Reading the interface of a minibinder against a GNAT acetyltransferase

Target, a GNAT family N-acetyltransferase from Lactobacillaceae: MNLTWYVKQFTGLTTTQLHDIYQLRAKTFVKEQSRSYQDPDDTDLTARHVFAYDHGRLVAYARIYEHAGIVSFGRITTDSDYRGTGLGKQLMNHVMAILKVHYRDATIEIDAQTQVRKFYEKFGLIAEGQPYTDLGAEVIKMHAPAKKLVLA

Starting minibinder, 82 residues: MEEFTLQLIDENDEIIRSGTVSSDDDEAIYEVVKFIVPNPRYAIVKGGHVLIVTIEPEDNNPEKIVKILKKEMKKFLKYIKQ

Backbone model:
Amino acid sequence: MNLTWYVKQFTGLTTTQLHDIYQLRAKTFVKEQSRSYQDPDDTDLTARHVFAYDHGRLVAYARIYEHAGIVSFGRITTDSDYRGTGLGKQLMNHVMAILKVHYRDATIEIDAQTQVRKFYEKFGLIAEGQPYTDLGAEVIKMHAPAKKLVLA
Amino acid sequence: MEEFTLQLIDENDEIIRSGTVSSDDDEAIYEVVKFIVPNPRYAIVKGGHVLIVTIEPEDNNPEKIVKILKKEMKKFLKYIKQ
């Protein structure tokens, strides 16, 4: 269980890391969730990529990105064989740590699928407004000042 | 076992490594600190708390840094639990 954690800008990814990232994201969001959309997008080019390997296998991924002073994160996924192991919490703790240290003066805002709202609330995010449909999913905006985020 | 997120940050504010560590797991700490950069800072994060540890030039080697960070983690945990 010695995971290797990376935090990289897009240009710092190796071609193998990029391949592994897109493979894990496609497996989770396209295949497992049956969503029909182009998962890679231009946000990947400017994001901070947060990910972990277990003995050469990519098992956790998230991205952090900024638009107009608002910082967001998304594409949160773990390898299905690692579900129930606490890896999702560990991934979020790495994301929260980056936000608290490097984005400490920012407002964090995400569009969370409503079925996972309570998971994000554990880290200090608060839902606001009404649910709406985005890319075929019901979502709700969640936000917090980075200083108010917590690791679980 | 009390866990922290540990980040190595270089003089350009770039995150060189990140790790999940505890004060009793020297190997996990070493996996972060083995990357020697000039003028490093270490962020130790737990719960809602952040501690920044700046390493003096004479202490910038992995063996000394591991010892410093273990001591700081133990002090930090006592502070958090007050």

The target site centers on a helical stretch (Q90, N93, H94, A97, I98, K100, V101, H102), flanked by strand residues (T4, W5, V7, Q9, R48) and loop residues near the chain ends (N2, L3, L149, V150, L151). All structures and binding effects here are computed judgments, not measurements. Each step is compared with the current lead, initially the starting design, and substitutions are always in the binder.

Binder loop residue D13 only grazes target R48 and H102. What does D13->T do?

Prediction: A large loss. T13 forms a backbone hydrogen bond to target H102, so the contacts do not explain the drop.

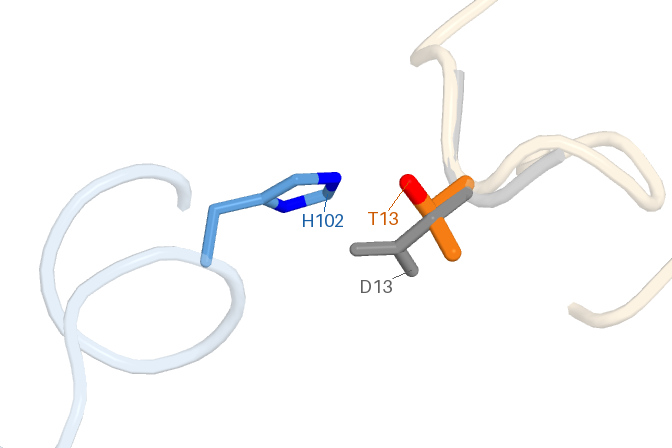
D13->T beside target H102, with the old side chain gray, the new one orange and target residues blue. The close-ups each come from a single predicted structure, whose polar contacts are dashed; the text counts only contacts that most of the models share.

What if D13->R is paired with K46->E, at a strand 3 position that brushes target L151?

Prediction: The pair is very damaging, and no reliable binding pose emerges. Both substitutions reverse a charge, and either could be responsible.

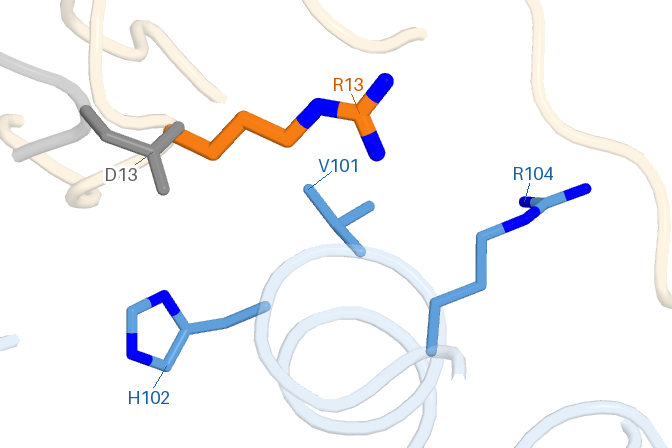
D13->R with target V101, H102 and R104.

In binder strand 1, T5 rests on target H94 and A97, while loop residue E14 skims Q9 and R48. How do T5->D and E14->Q fare together?

Prediction: They bring a large loss, leaving the binder's placement uncertain. Burying a charge against A97 may be costly, though E14->Q could contribute.

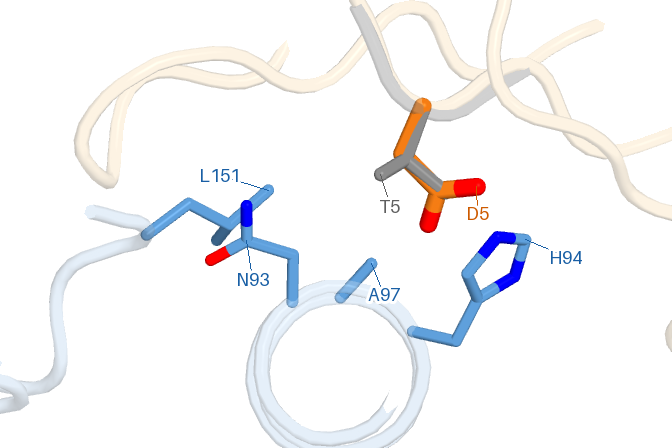
T5->D overlaid on the earlier pose, with target N93, H94, A97 and L151.

Also in strand 1, Q7 lightly touches target A97, I98, V101 and H102, and I9 leans on H102. What follows from Q7->A with I9->V?

Prediction: The combination is strongly damaging, with no dependable pose. Shortening both side chains may leave the target helix poorly covered.

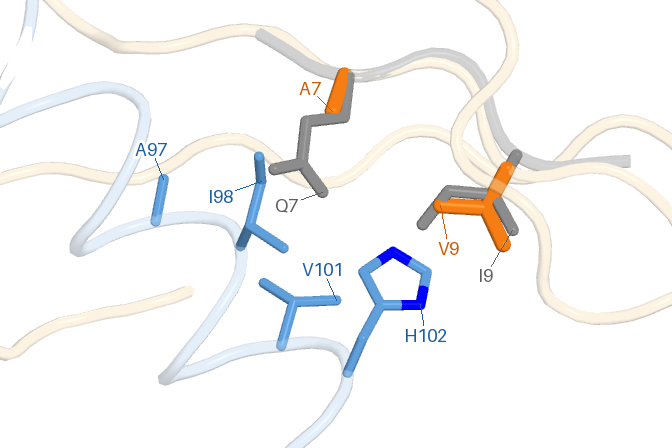
Q7->A and I9->V overlaid on the earlier pose, with target A97, I98, V101 and H102.

T20, in binder strand 2, lies against target Q90 and hydrogen-bonds to H94. What is the effect of T20->I?

Prediction: The loss is large. I20 contacts H94 without the hydrogen bond, and binder T5 loses its packing on H94. The threonine hydroxyl probably helps position this polar end of the site.

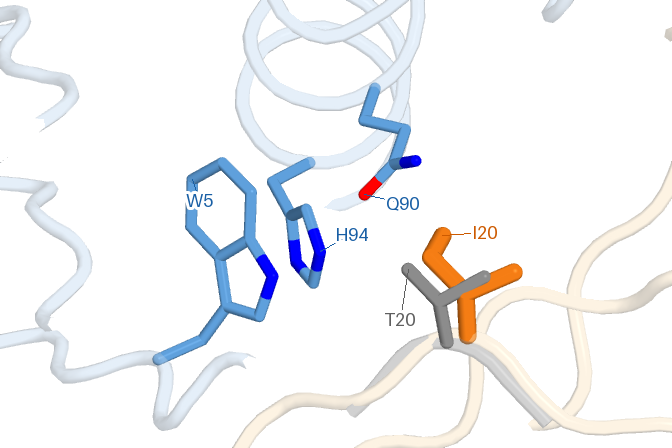
T20->I with target W5, Q90 and H94.

Strand 2 residue S18 also hydrogen-bonds to target H94, and loop residue G47 makes a backbone-to-backbone hydrogen bond with L151. How about S18->R with G47->D?

Prediction: Another large loss, without a trustworthy pose. Arginine may crowd H94, or the loop may need glycine's flexibility; this step cannot separate the two.

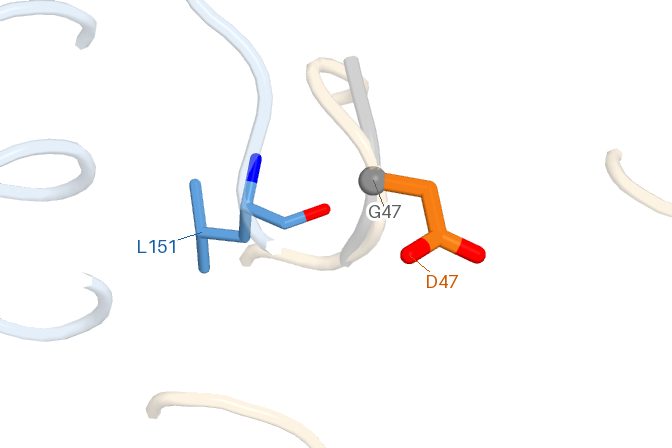
G47->D overlaid on the earlier pose, with target L151.

Binder loop residue I15 nestles against target V7, I98 and H102. What happens with I15->M?

Prediction: It is severely damaging. M15 contacts I98 and V101, giving up V7 and H102, while binder T5 and T20 lose their packing on H94 and Q90. Branched isoleucine may seat the binder better than flexible methionine.

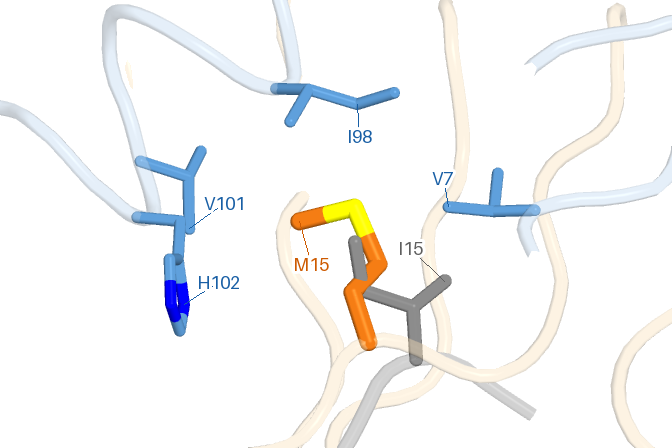
I15->M with target V7, I98, V101 and H102.

Back at the binder loop beside target R48 and H102, what does D13->A do?

Prediction: Removing the carboxylate causes a large loss, and the complex has no well-defined arrangement. Aspartate may shape the loop or complement nearby positive charge.

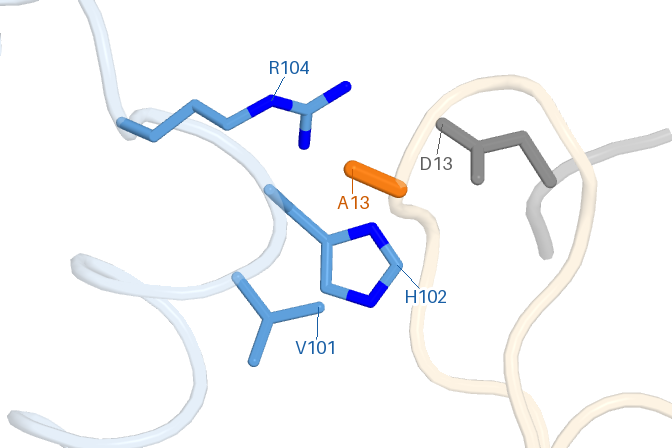
D13->A overlaid on the earlier pose, with target V101, H102 and R104.

How does D13->V, a branched nonpolar option at the same lightly touching position, compare with the current lead?

Prediction: It too is highly damaging and yields no reliable pose. With threonine, alanine and valine each failing alone, aspartate appears to matter more than its faint contacts suggest.

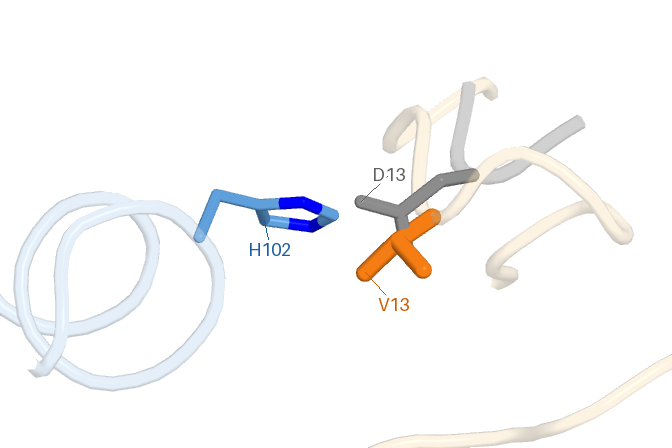
D13->V with target H102.

T5->V exchanges a hydroxyl for a methyl group where binder strand 1 meets target H94 and A97. What is the result?

Prediction: A large gain, and this variant becomes the current lead. V5 keeps both contacts and adds N93 and L151. Valine retains threonine's strand-friendly branching while probably suiting the nonpolar surface of A97 and L151 better.

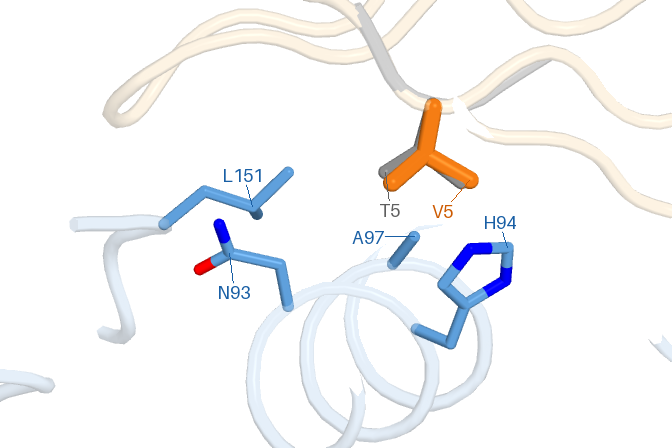
T5->V with target N93, H94, A97 and L151.

Binder T20 now hydrogen-bonds to both target Q90 and H94, and loop residue G48 sits loosely by K100, L149 and V150. What do T20->A and G48->M do?

Prediction: Together they produce a large loss. M48 gains a backbone hydrogen bond to K100 and contact with V150, but A20 hardly reaches H94, and binder V5 and V50 lose their packing on H94 and V101. The missing hydroxyl is a plausible cause, as with T20->I, though G48->M may share the blame.

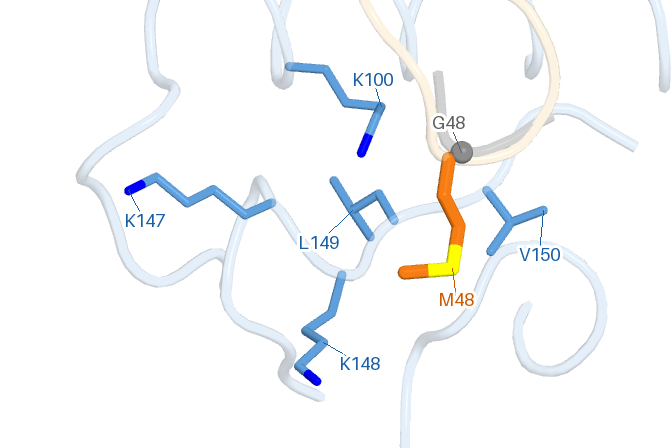
G48->M with target K100, K147, K148, L149 and V150.

Binder V5 covers target N93, H94, A97 and L151, while Q7 still only skims the helix. What comes of V5->N with Q7->Y?

Prediction: The pair is very damaging, and the pose becomes uncertain. Asparagine puts polarity back on a largely nonpolar patch, and tyrosine may be too bulky.

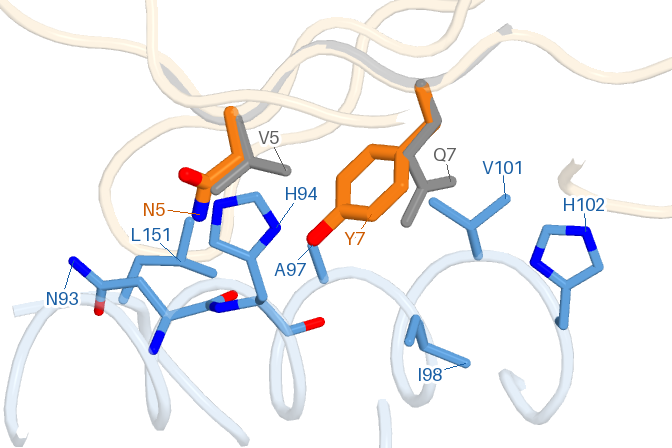
V5->N and Q7->Y overlaid on the earlier pose, with target N93, H94, A97, I98, V101, H102 and L151.

E14->D shortens the acidic binder loop residue that grazes target Q9 and R48. How does it fare?

Prediction: It is tolerated, with essentially no change, and is not carried forward. D14 makes no consistent target contact, suggesting that those light touches add little.

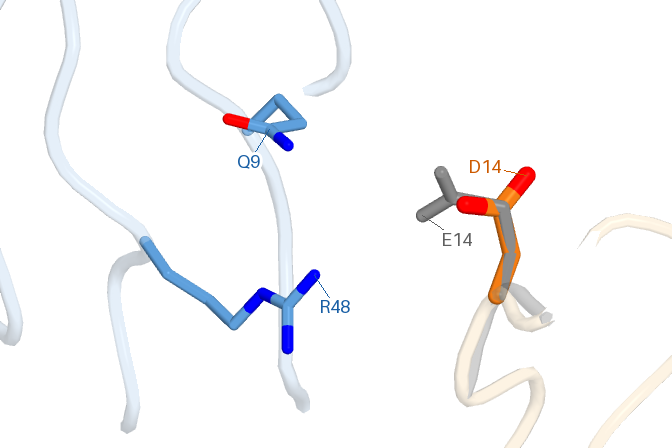
E14->D with target Q9 and R48.

Binder Q7 brushes target A97, I98, V101 and H102, whereas E31, in helix 1, has no lasting target contact. What do Q7->L and E31->K do?

Prediction: The pair is advantageous, and both substitutions enter the current lead. L7 settles onto A97, I98 and V101, and K31 hydrogen-bonds to target N2 and the backbone of L3. Binder E14 gains a salt bridge with R48 and I15 reaches V101, although I9 and I15 lose their packing on H102. Better nonpolar coverage and the new hydrogen bonds could each explain the gain.

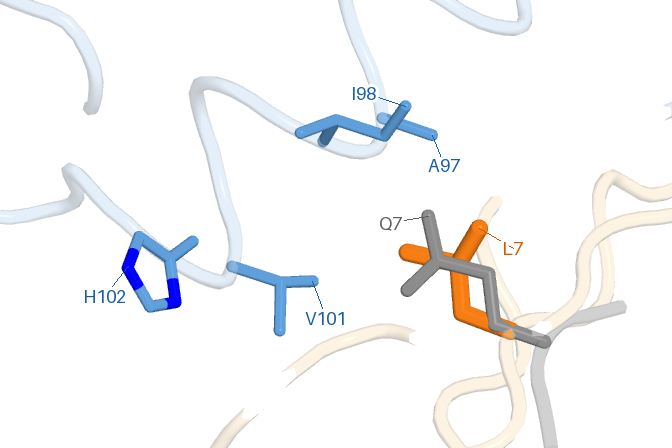
Q7->L with target A97, I98, V101 and H102.

Binder V5 and L7 now span the target surface from N93 to V101, with V5 also reaching L151. What is the effect of V5->F with L7->P?

Prediction: A large loss, with no credible pose. Proline may disrupt strand 1 by removing a backbone hydrogen-bond donor, and phenylalanine may overfill valine's space.

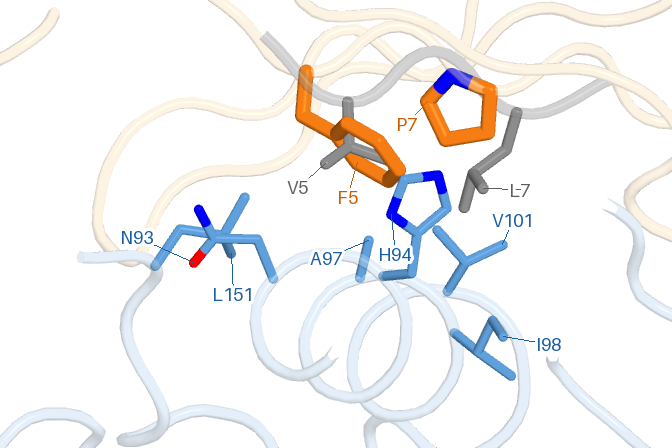
V5->F and L7->P overlaid on the earlier pose, with target N93, H94, A97, I98, V101 and L151.

In the current lead, binder E14 hydrogen-bonds to target Q9 and forms a salt bridge with R48. What does E14->D do in this setting?

Prediction: It is tolerated, with no appreciable gain or loss, so the current lead keeps E14. D14 preserves both interactions, and binder I15 regains contact with H102. Either acidic side chain seems able to serve here.

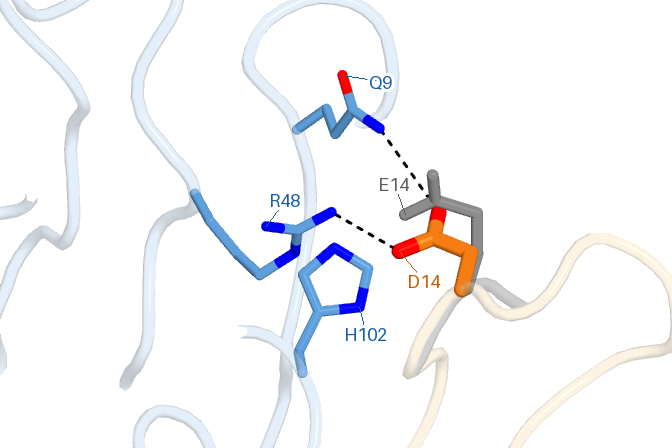
E14->D with target Q9, R48 and H102.

The best design carries T5->V, Q7->L and E31->K. Its interface is confidently modelled, and it represents a large predicted gain over the start.

Final minibinder: MEEFVLLLIDENDEIIRSGTVSSDDDEAIYKVVKFIVPNPRYAIVKGGHVLIVTIEPEDNNPEKIVKILKKEMKKFLKYIKQ

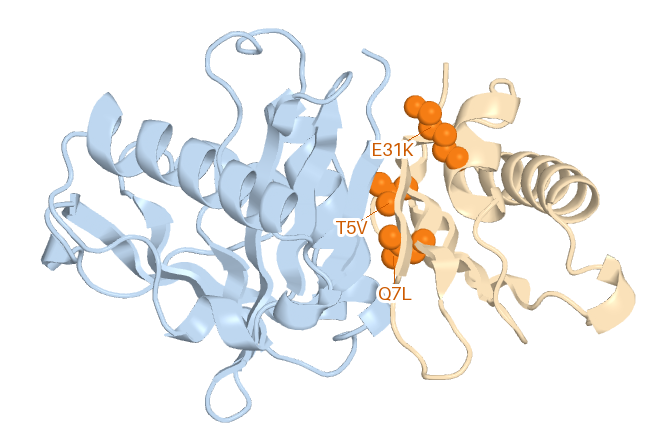
The final complex, with the target pale blue, the binder pale orange and side chains that differ from the start as orange spheres.

Against this target, the predictions favor medium-sized aliphatic side chains over A97, I98, V101 and L151. Valine at binder position 5 has the clearest support, and isoleucine is preferred to methionine at 15. Leucine at 7 and lysine at 31, which reaches target N2 and L3, are favored as a pair. Binder A43, V45 and V50 complete the nonpolar face but remain untested.

Around that core, the predictions favor keeping small hydroxyl side chains at binder 20 and, less certainly, 18, facing target H94. They also favor aspartate at 13, accept either acid at 14 near R48, and give no reason to replace G47, which pairs with the backbone of L151. Avoid replacing D13 or removing the hydroxyl of T20. Charged, polar or bulky residues at 5, and alanine, tyrosine or proline at 7, also look unfavorable, although those replacements appear only in paired substitutions.